# Side-chain swaps in a nanobody against a bacterial cytidylyltransferase

The target is 2-C-methyl-D-erythritol 4-phosphate cytidylyltransferase from Verrucomicrobiota.

Target sequence: MKTTAILLCAGSGNRMRGRVSDKILAEVQGRPVFAYSLEAFKATRKIHHYVVVYRDEPQREMLEEIFGGISKKPVSWVRGGEERQISVLNALEGTPEDTDTVLIHDCARPLVTVGALKSVLKAAEEDKSAVLAHRVVDTIKEVLDIHQIRQAKLTNLERSKLWAMETPQGFSFKLILGAYRKLLEENIQVTDDTAAVIHFDYPVTVVENFSPNPKITLPEDLALIEFLLEQRKAQTSQ

Starting nanobody, numbered sequentially along the chain: DVQLQASGGGSVQAGGSLRLSCVASQNISDFDVVGWYRQVPGSQRERVALILDDVINYAGSVEGRFTISRDNAKNSIYLQMNNLKPEDSAVYYCRAMGTGDYWGQGTQVTVSS

Computed backbone of the complex, before any changes:
Amino acid sequence: MKTTAILLCAGSGNRMRGRVSDKILAEVQGRPVFAYSLEAFKATRKIHHYVVVYRDEPQREMLEEIFGGISKKPVSWVRGGEERQISVLNALEGTPEDTDTVLIHDCARPLVTVGALKSVLKAAEEDKSAVLAHRVVDTIKEVLDIHQIRQAKLTNLERSKLWAMETPQGFSFKLILGAYRKLLEENIQVTDDTAAVIHFDYPVTVVENFSPNPKITLPEDLALIEFLLEQRKAQTSQ
Amino acid sequence: DVQLQASGGGSVQAGGSLRLSCVASQNISDFDVVGWYRQVPGSQRERVALILDDVINYAGSVEGRFTISRDNAKNSIYLQMNNLKPEDSAVYYCRAMGTGDYWGQGTQVTVSS
């Protein structure tokens, strides 16, 4: 079984609004956000090849230095596209052809655990398609008209059927590459990798995550990551 | 317009076998997904088996007992059904999906205990 890790670093950071120049390179407790994800993947001892998707050449140079200080595994560097879907397709096209399974991960999720990675990988090896997710805690409603929120018409949703998608997401390489290529040919847009296989009515195994795994999206999220890392250290020191 | 003609259904005793066939009016290599679904009256149509390129998925209830295959030269999709159970009784529909989404007319499978 050959496993390739696809590490997505190419996001524009538009929601950071210039307050953080690059959220993937930002430091938390003296280490760049990228390093946390990479070390978790390394600690699985299951990754044979890395594909790192970068935004621009200055970012790539810094990511290369960080990578080289952590892992000696083979790595391919792939430039991202205009949207996540294109970045993932570019990464899949640059993945070694003898890959059996891919794990696709947003590097903006530095708190992913080794256990979660292993569980998603095992499920993807067995079922060909798996995702890390958690149950929705808040009550969720659908607003029927996105342009009318005053006195809005709402639809109740059954919360027990709702899951929040995280990364990593794991797939048979042939499955996800085939799905993305067909989506491109048909000009079909998706927002996450499970949506690509779901479009073709392919089932996805949901792997429940009980550990916090937030995505850094807003500047305030860096403080949250630092707090959660502090909490994690306190628990493991005892 | 694509036509899918399903056949091979019938009545069989539990533990028996049947082979379903589905013949397409055009080259099935043009479709991204081919597969078999089944429906019991009053229920939603459920997936039995799919092929996306070389990657096959089976519903858990049929894994190890059913085998899907395609023969591009004959424009055909097959479902070999072994060790049949009464719970497998349904109308079976083939499906081909690419730029369009096409279904066969169905073929009845009845498994008696």

All structures and outcomes here are computed predictions, and none has been confirmed by experiment.

## V33P

In the V33P variant, predicted binding is far stronger than in the starting design. This CDR1 position rests against target F200 as either valine or proline, so the contacts that change lie elsewhere. Binder D53 now meets target G178, binder D54 gains packing and a salt bridge with target K174, and binder M97 leaves F200. Proline restricts the backbone and may help settle the neighboring loops. This variant becomes the running best.

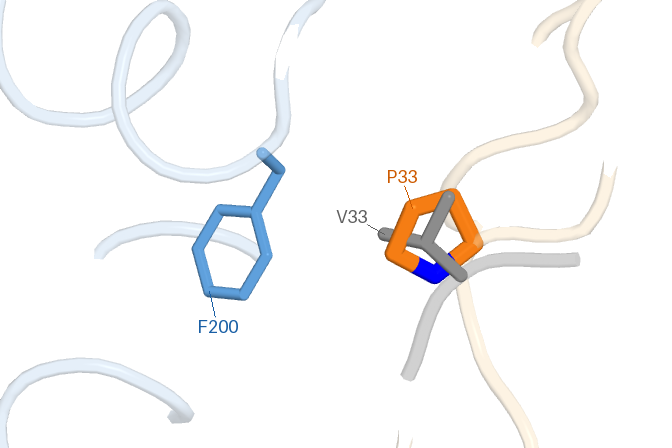
V33P beside target F200, with the old side chain in gray, the new one in orange and the target in blue. These views use one predicted model apiece and draw its polar contacts as dashes; only those that persist from model to model count as bonds in the text.

## V55L

The binder is changed by V55L in CDR2, and modelled binding is severely impaired. Valine fits among target K128, L175 and Y202, whereas leucine keeps only L175. Binder D53 also loses target G178 and K182, and binder I56 loses its backbone hydrogen bond to Y202. Both side chains are hydrophobic, so shape is the likely problem: the longer leucine may push this stretch off the surface. Valine stays.

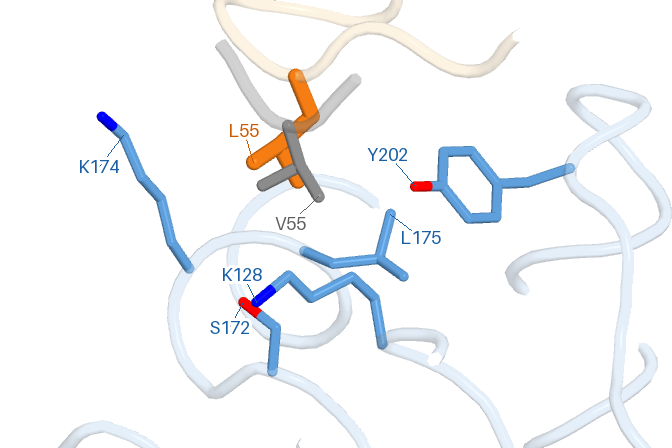
V55L among target K128, S172, K174, L175 and Y202.

## D54Q

For D54Q, the predicted binding outlook is strongly negative. In the running best, this CDR2 aspartate lies against target K174 and pairs with its charge. Neutral glutamine cannot form that salt bridge, but the variant has no reliable placement on the target, so we cannot separate the lost charge from an effect on loop shape. Aspartate is retained.

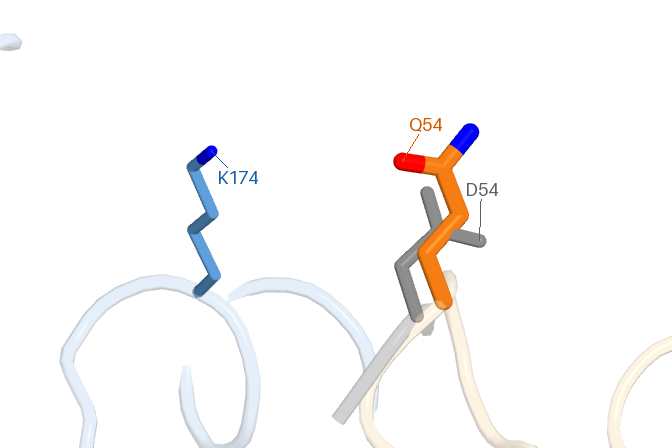
D54Q next to target K174.

## N57R

With N57R, binding is predicted to be much weaker than in the running best. The CDR2 asparagine sits against target Y202 and P203. Arginine is considerably longer and carries a charge, and it may not fit against those two rings. That remains an inference, because the modelled complex is too uncertain to show its contacts. The swap is dropped.

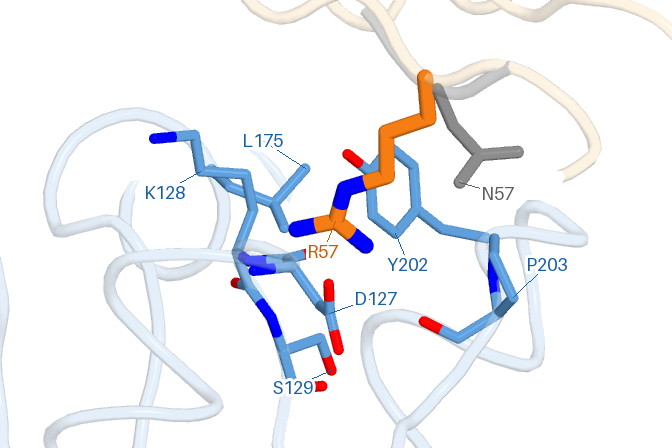
N57R laid onto the earlier design's pose, near target residues including K128, Y202 and P203.

## I56V

The I56V swap has essentially no net effect on computed binding. This CDR2 residue hydrogen-bonds to target Y202 through its backbone, and valine does the same. A main-chain contact plausibly cares little about the loss of one side-chain carbon. The running best keeps isoleucine.

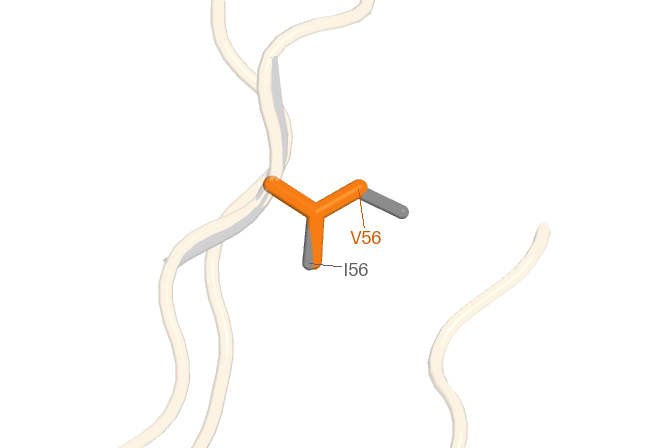
I56V, with no target residue close enough to be drawn.

## D53A

The predicted outlook for D53A is positive. The CDR2 aspartate touches target G178 and forms a salt bridge with K182, while alanine lies against target K174 instead. Two other salt bridges also disappear, from binder D32 to target K182 and from binder D54 to target K174.

Exposed ion pairs often contribute little, since water solvates the separate charges well, and a small nonpolar group may simply sit better beside this helix. The result also suggests that D54Q suffers from more than a missing salt bridge. The running best is now V33P/D53A.

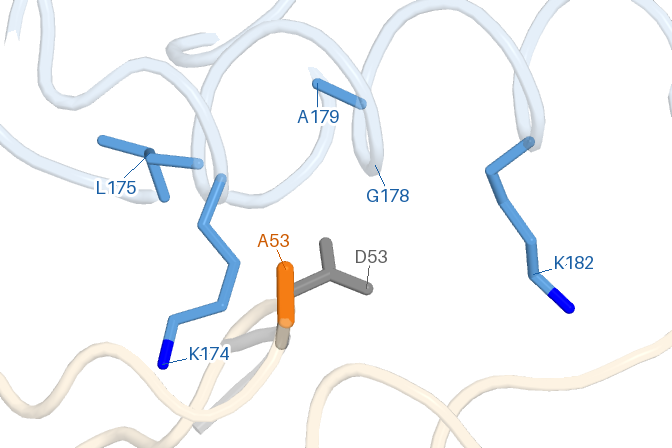
D53A alongside target K174, L175, G178, A179 and K182.

## G98Y

In the G98Y variant, modelled binding is about as strong as in the running best. This CDR3 glycine only grazes target K182 and E186, and tyrosine does no more despite its size. The ring apparently finds no surface to bury itself against, and the swap is not kept.

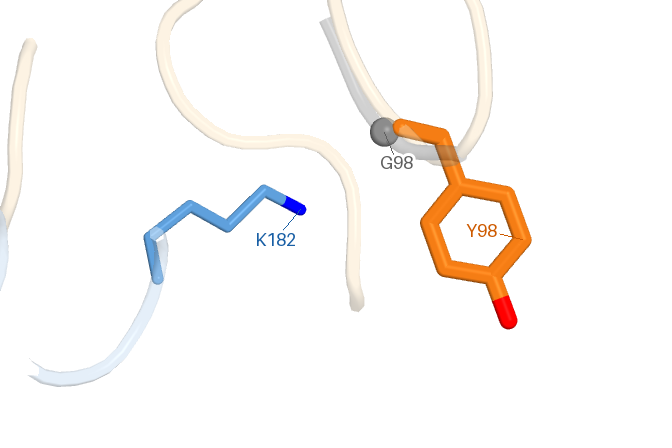
G98Y near target K182.

## G98D

Changing the binder by G98D leaves predicted binding about where it was. An aspartate could in principle attract target K182 or repel target E186, but like glycine it makes only marginal contact with either. The side chain seems too peripheral for its charge to matter, and glycine remains.

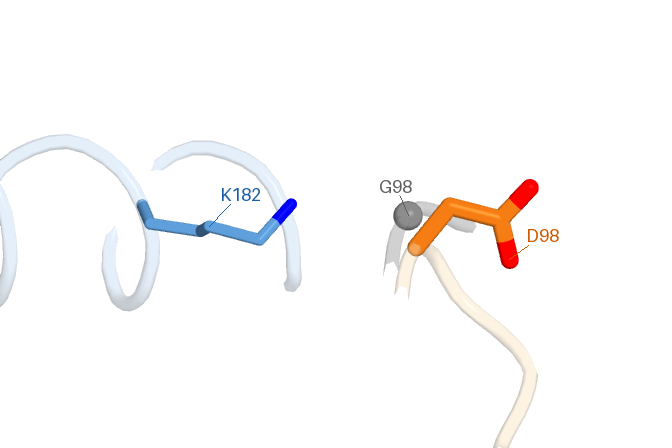
G98D near target K182.

## D30R/R95H/M97R

For D30R/R95H/M97R, the computed binding outlook is favorable. In CDR1, D30 just brushes target K182, and its arginine replacement makes no lasting contact. In CDR3, R95H gives up a salt bridge to target D201 with nothing in its place. At binder position 97, methionine lies against target F200 in the running best. Arginine keeps that packing and adds a salt bridge to target E186 and a hydrogen bond to target H199.

Arginine suits such a site, with an aliphatic stem for the aromatic ring and a charged tip for the polar groups beyond. Still, the swaps arrive together, so this variant cannot apportion the gain. All three join V33P/D53A in the running best.

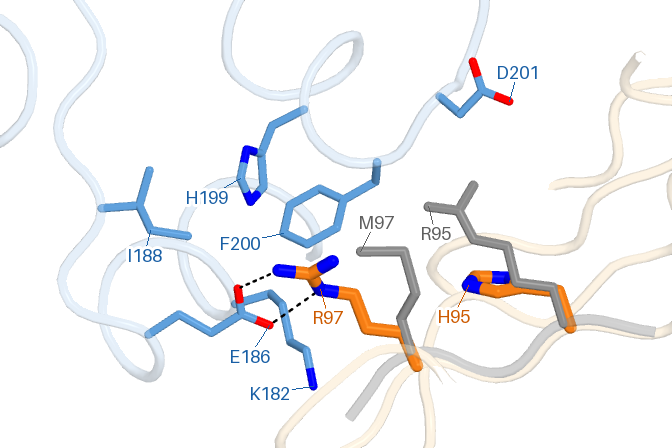
M97R and R95H with target K182, E186, I188, H199, F200 and D201.

## L52G/I56L/R97A

In the L52G/I56L/R97A variant, binding is expected to be far weaker than in the running best. Before the swaps, L52 in CDR2 spans target L175, F200 and Y202, the binder's I56 backbone bonds to Y202, and its R97 engages target E186, H199 and F200. Afterward, no dependable arrangement of the complex emerges. Glycine and alanine strip away two side chains that cover F200, which is a plausible cause, although no single swap can be blamed. None is carried forward.

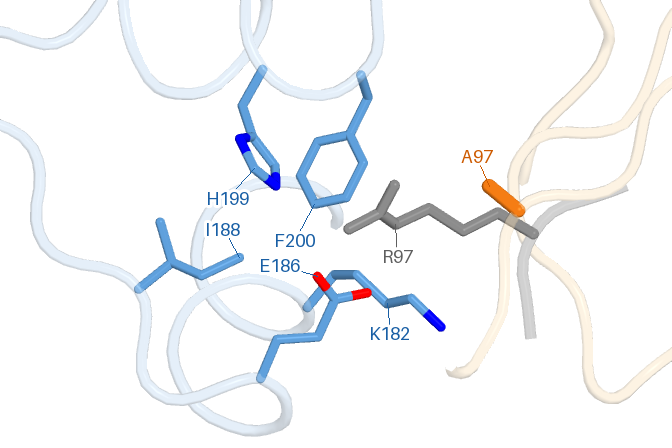
R97A, with the variant laid onto the earlier design's pose, beside target K182, E186, I188, H199 and F200.

## P33A

The binder is changed by P33A, and a large loss of predicted binding follows. Alanine still touches target F200, and binder D32 gains contact with target K182, but binder R97 loses its salt bridge to target E186. Valine, proline and alanine all reach F200, so that contact alone does not explain the preference. Proline's ring more likely holds CDR1 in a shape that suits the rest of the interface, and it stays.

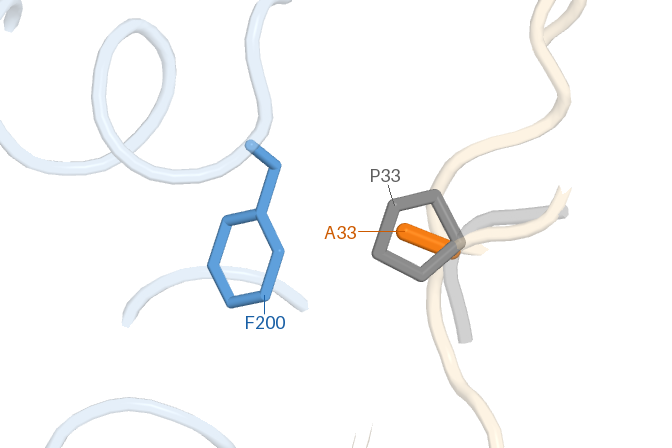
P33A against target F200.

## R97P

The modelled outlook for R97P is negative. Proline lies against target F200 and D201, but it cannot reproduce arginine's salt bridge to target E186 or hydrogen bond to H199. Binder T99 picks up a hydrogen bond to E186, which apparently does not make up the difference. Arginine is retained.

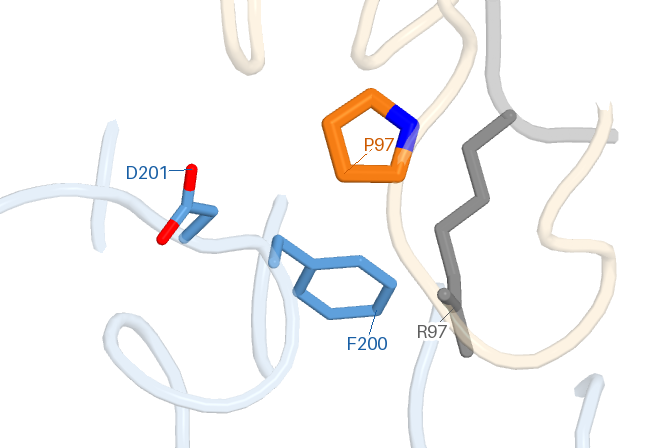
R97P beside target F200 and D201, with the old binder laid onto the new pose.

## R97Q

With R97Q, predicted binding is weaker than in the running best. Glutamine preserves the contact with target F200 but, being shorter and neutral, engages neither E186 nor H199. Because it lacks proline's backbone constraint, this is cleaner evidence that arginine's reach and charge matter here. The swap is set aside.

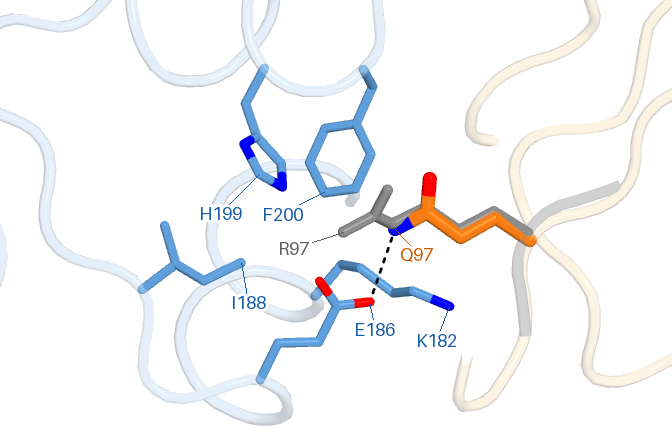
R97Q with target K182, E186, I188, H199 and F200.

## N57R/R97M/G98L

The combined swaps N57R/R97M/G98L sharply impair computed binding. In the running best, binder N57 rests on target Y202 and P203, binder R97 links target E186, H199 and F200, and the binder's G98 backbone now hydrogen-bonds to target K182. The variant cannot be placed with confidence, so its contacts are unknown. N57R was very damaging alone in an earlier background, and methionine lacks arginine's polar tip, so both may contribute. The running best is unchanged.

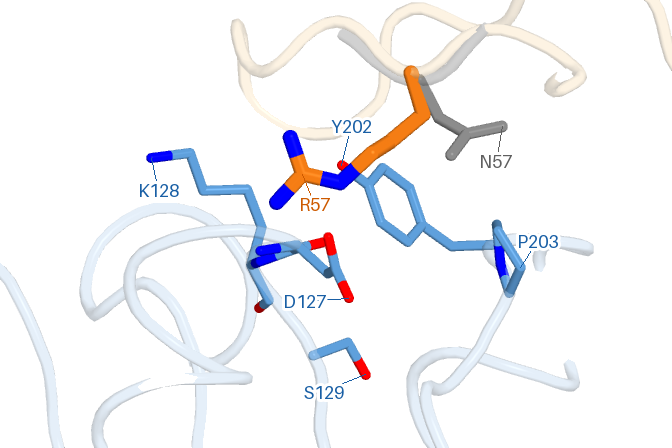
N57R, with the variant laid onto the earlier design's pose, near target D127, K128, S129, Y202 and P203.

## G98R

For G98R, the predicted binding outlook is neutral. Glycine and arginine make the same backbone hydrogen bond to target K182, and the new side chain adds no contact. As with tyrosine and aspartate, its identity seems to matter little, and glycine stays.

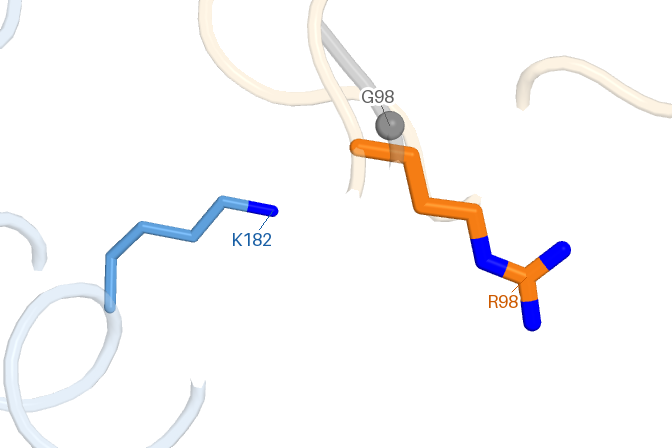
G98R next to target K182.

## The overall best: D30R/V33P/D53A/R95H/M97R

The best design carries these five swaps. It is predicted to bind far better than the starting nanobody, and its interface is modelled with confidence.

Final sequence: DVQLQASGGGSVQAGGSLRLSCVASQNISRFDPVGWYRQVPGSQRERVALILADVINYAGSVEGRFTISRDNAKNSIYLQMNNLKPEDSAVYYCHARGTGDYWGQGTQVTVSS

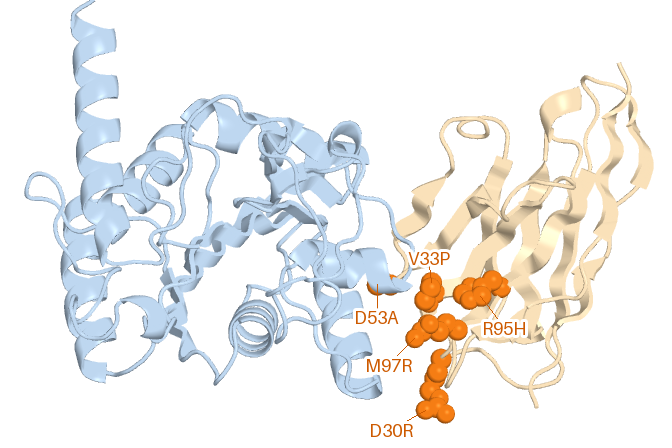
The whole final complex, with the target in pale blue, the binder in pale orange and the side chains that differ from the start as orange spheres.

## What this target wants from a binder

The predictions favor a close fit over the target's largely hydrophobic patch of L175, F200, Y202 and P203. Binder L50, L52, V55 and N57 cover it from CDR2, with compact side chains preferred at 55 and 57, while proline is the best residue tried at 33. Framework Y37 and R47 add hydrogen bonds to target D201, though neither is tested by a swap.

At the edge of the patch, the predictions favor a long, positive side chain at binder position 97, where arginine lies on target F200 and reaches E186 and H199. They also prefer alanine to aspartate at binder position 53, despite the lost salt bridges. Binder positions 56 and 98 make their bonds through the backbone and tolerate the single swaps tried, and the separate worth of R30 and H95 is unknown.

For predicted binding, the changes to avoid are lengthening the side chain at binder position 54, 55 or 57, giving up the proline at 33, and trading R97 for a residue that keeps the packing but loses the polar contacts.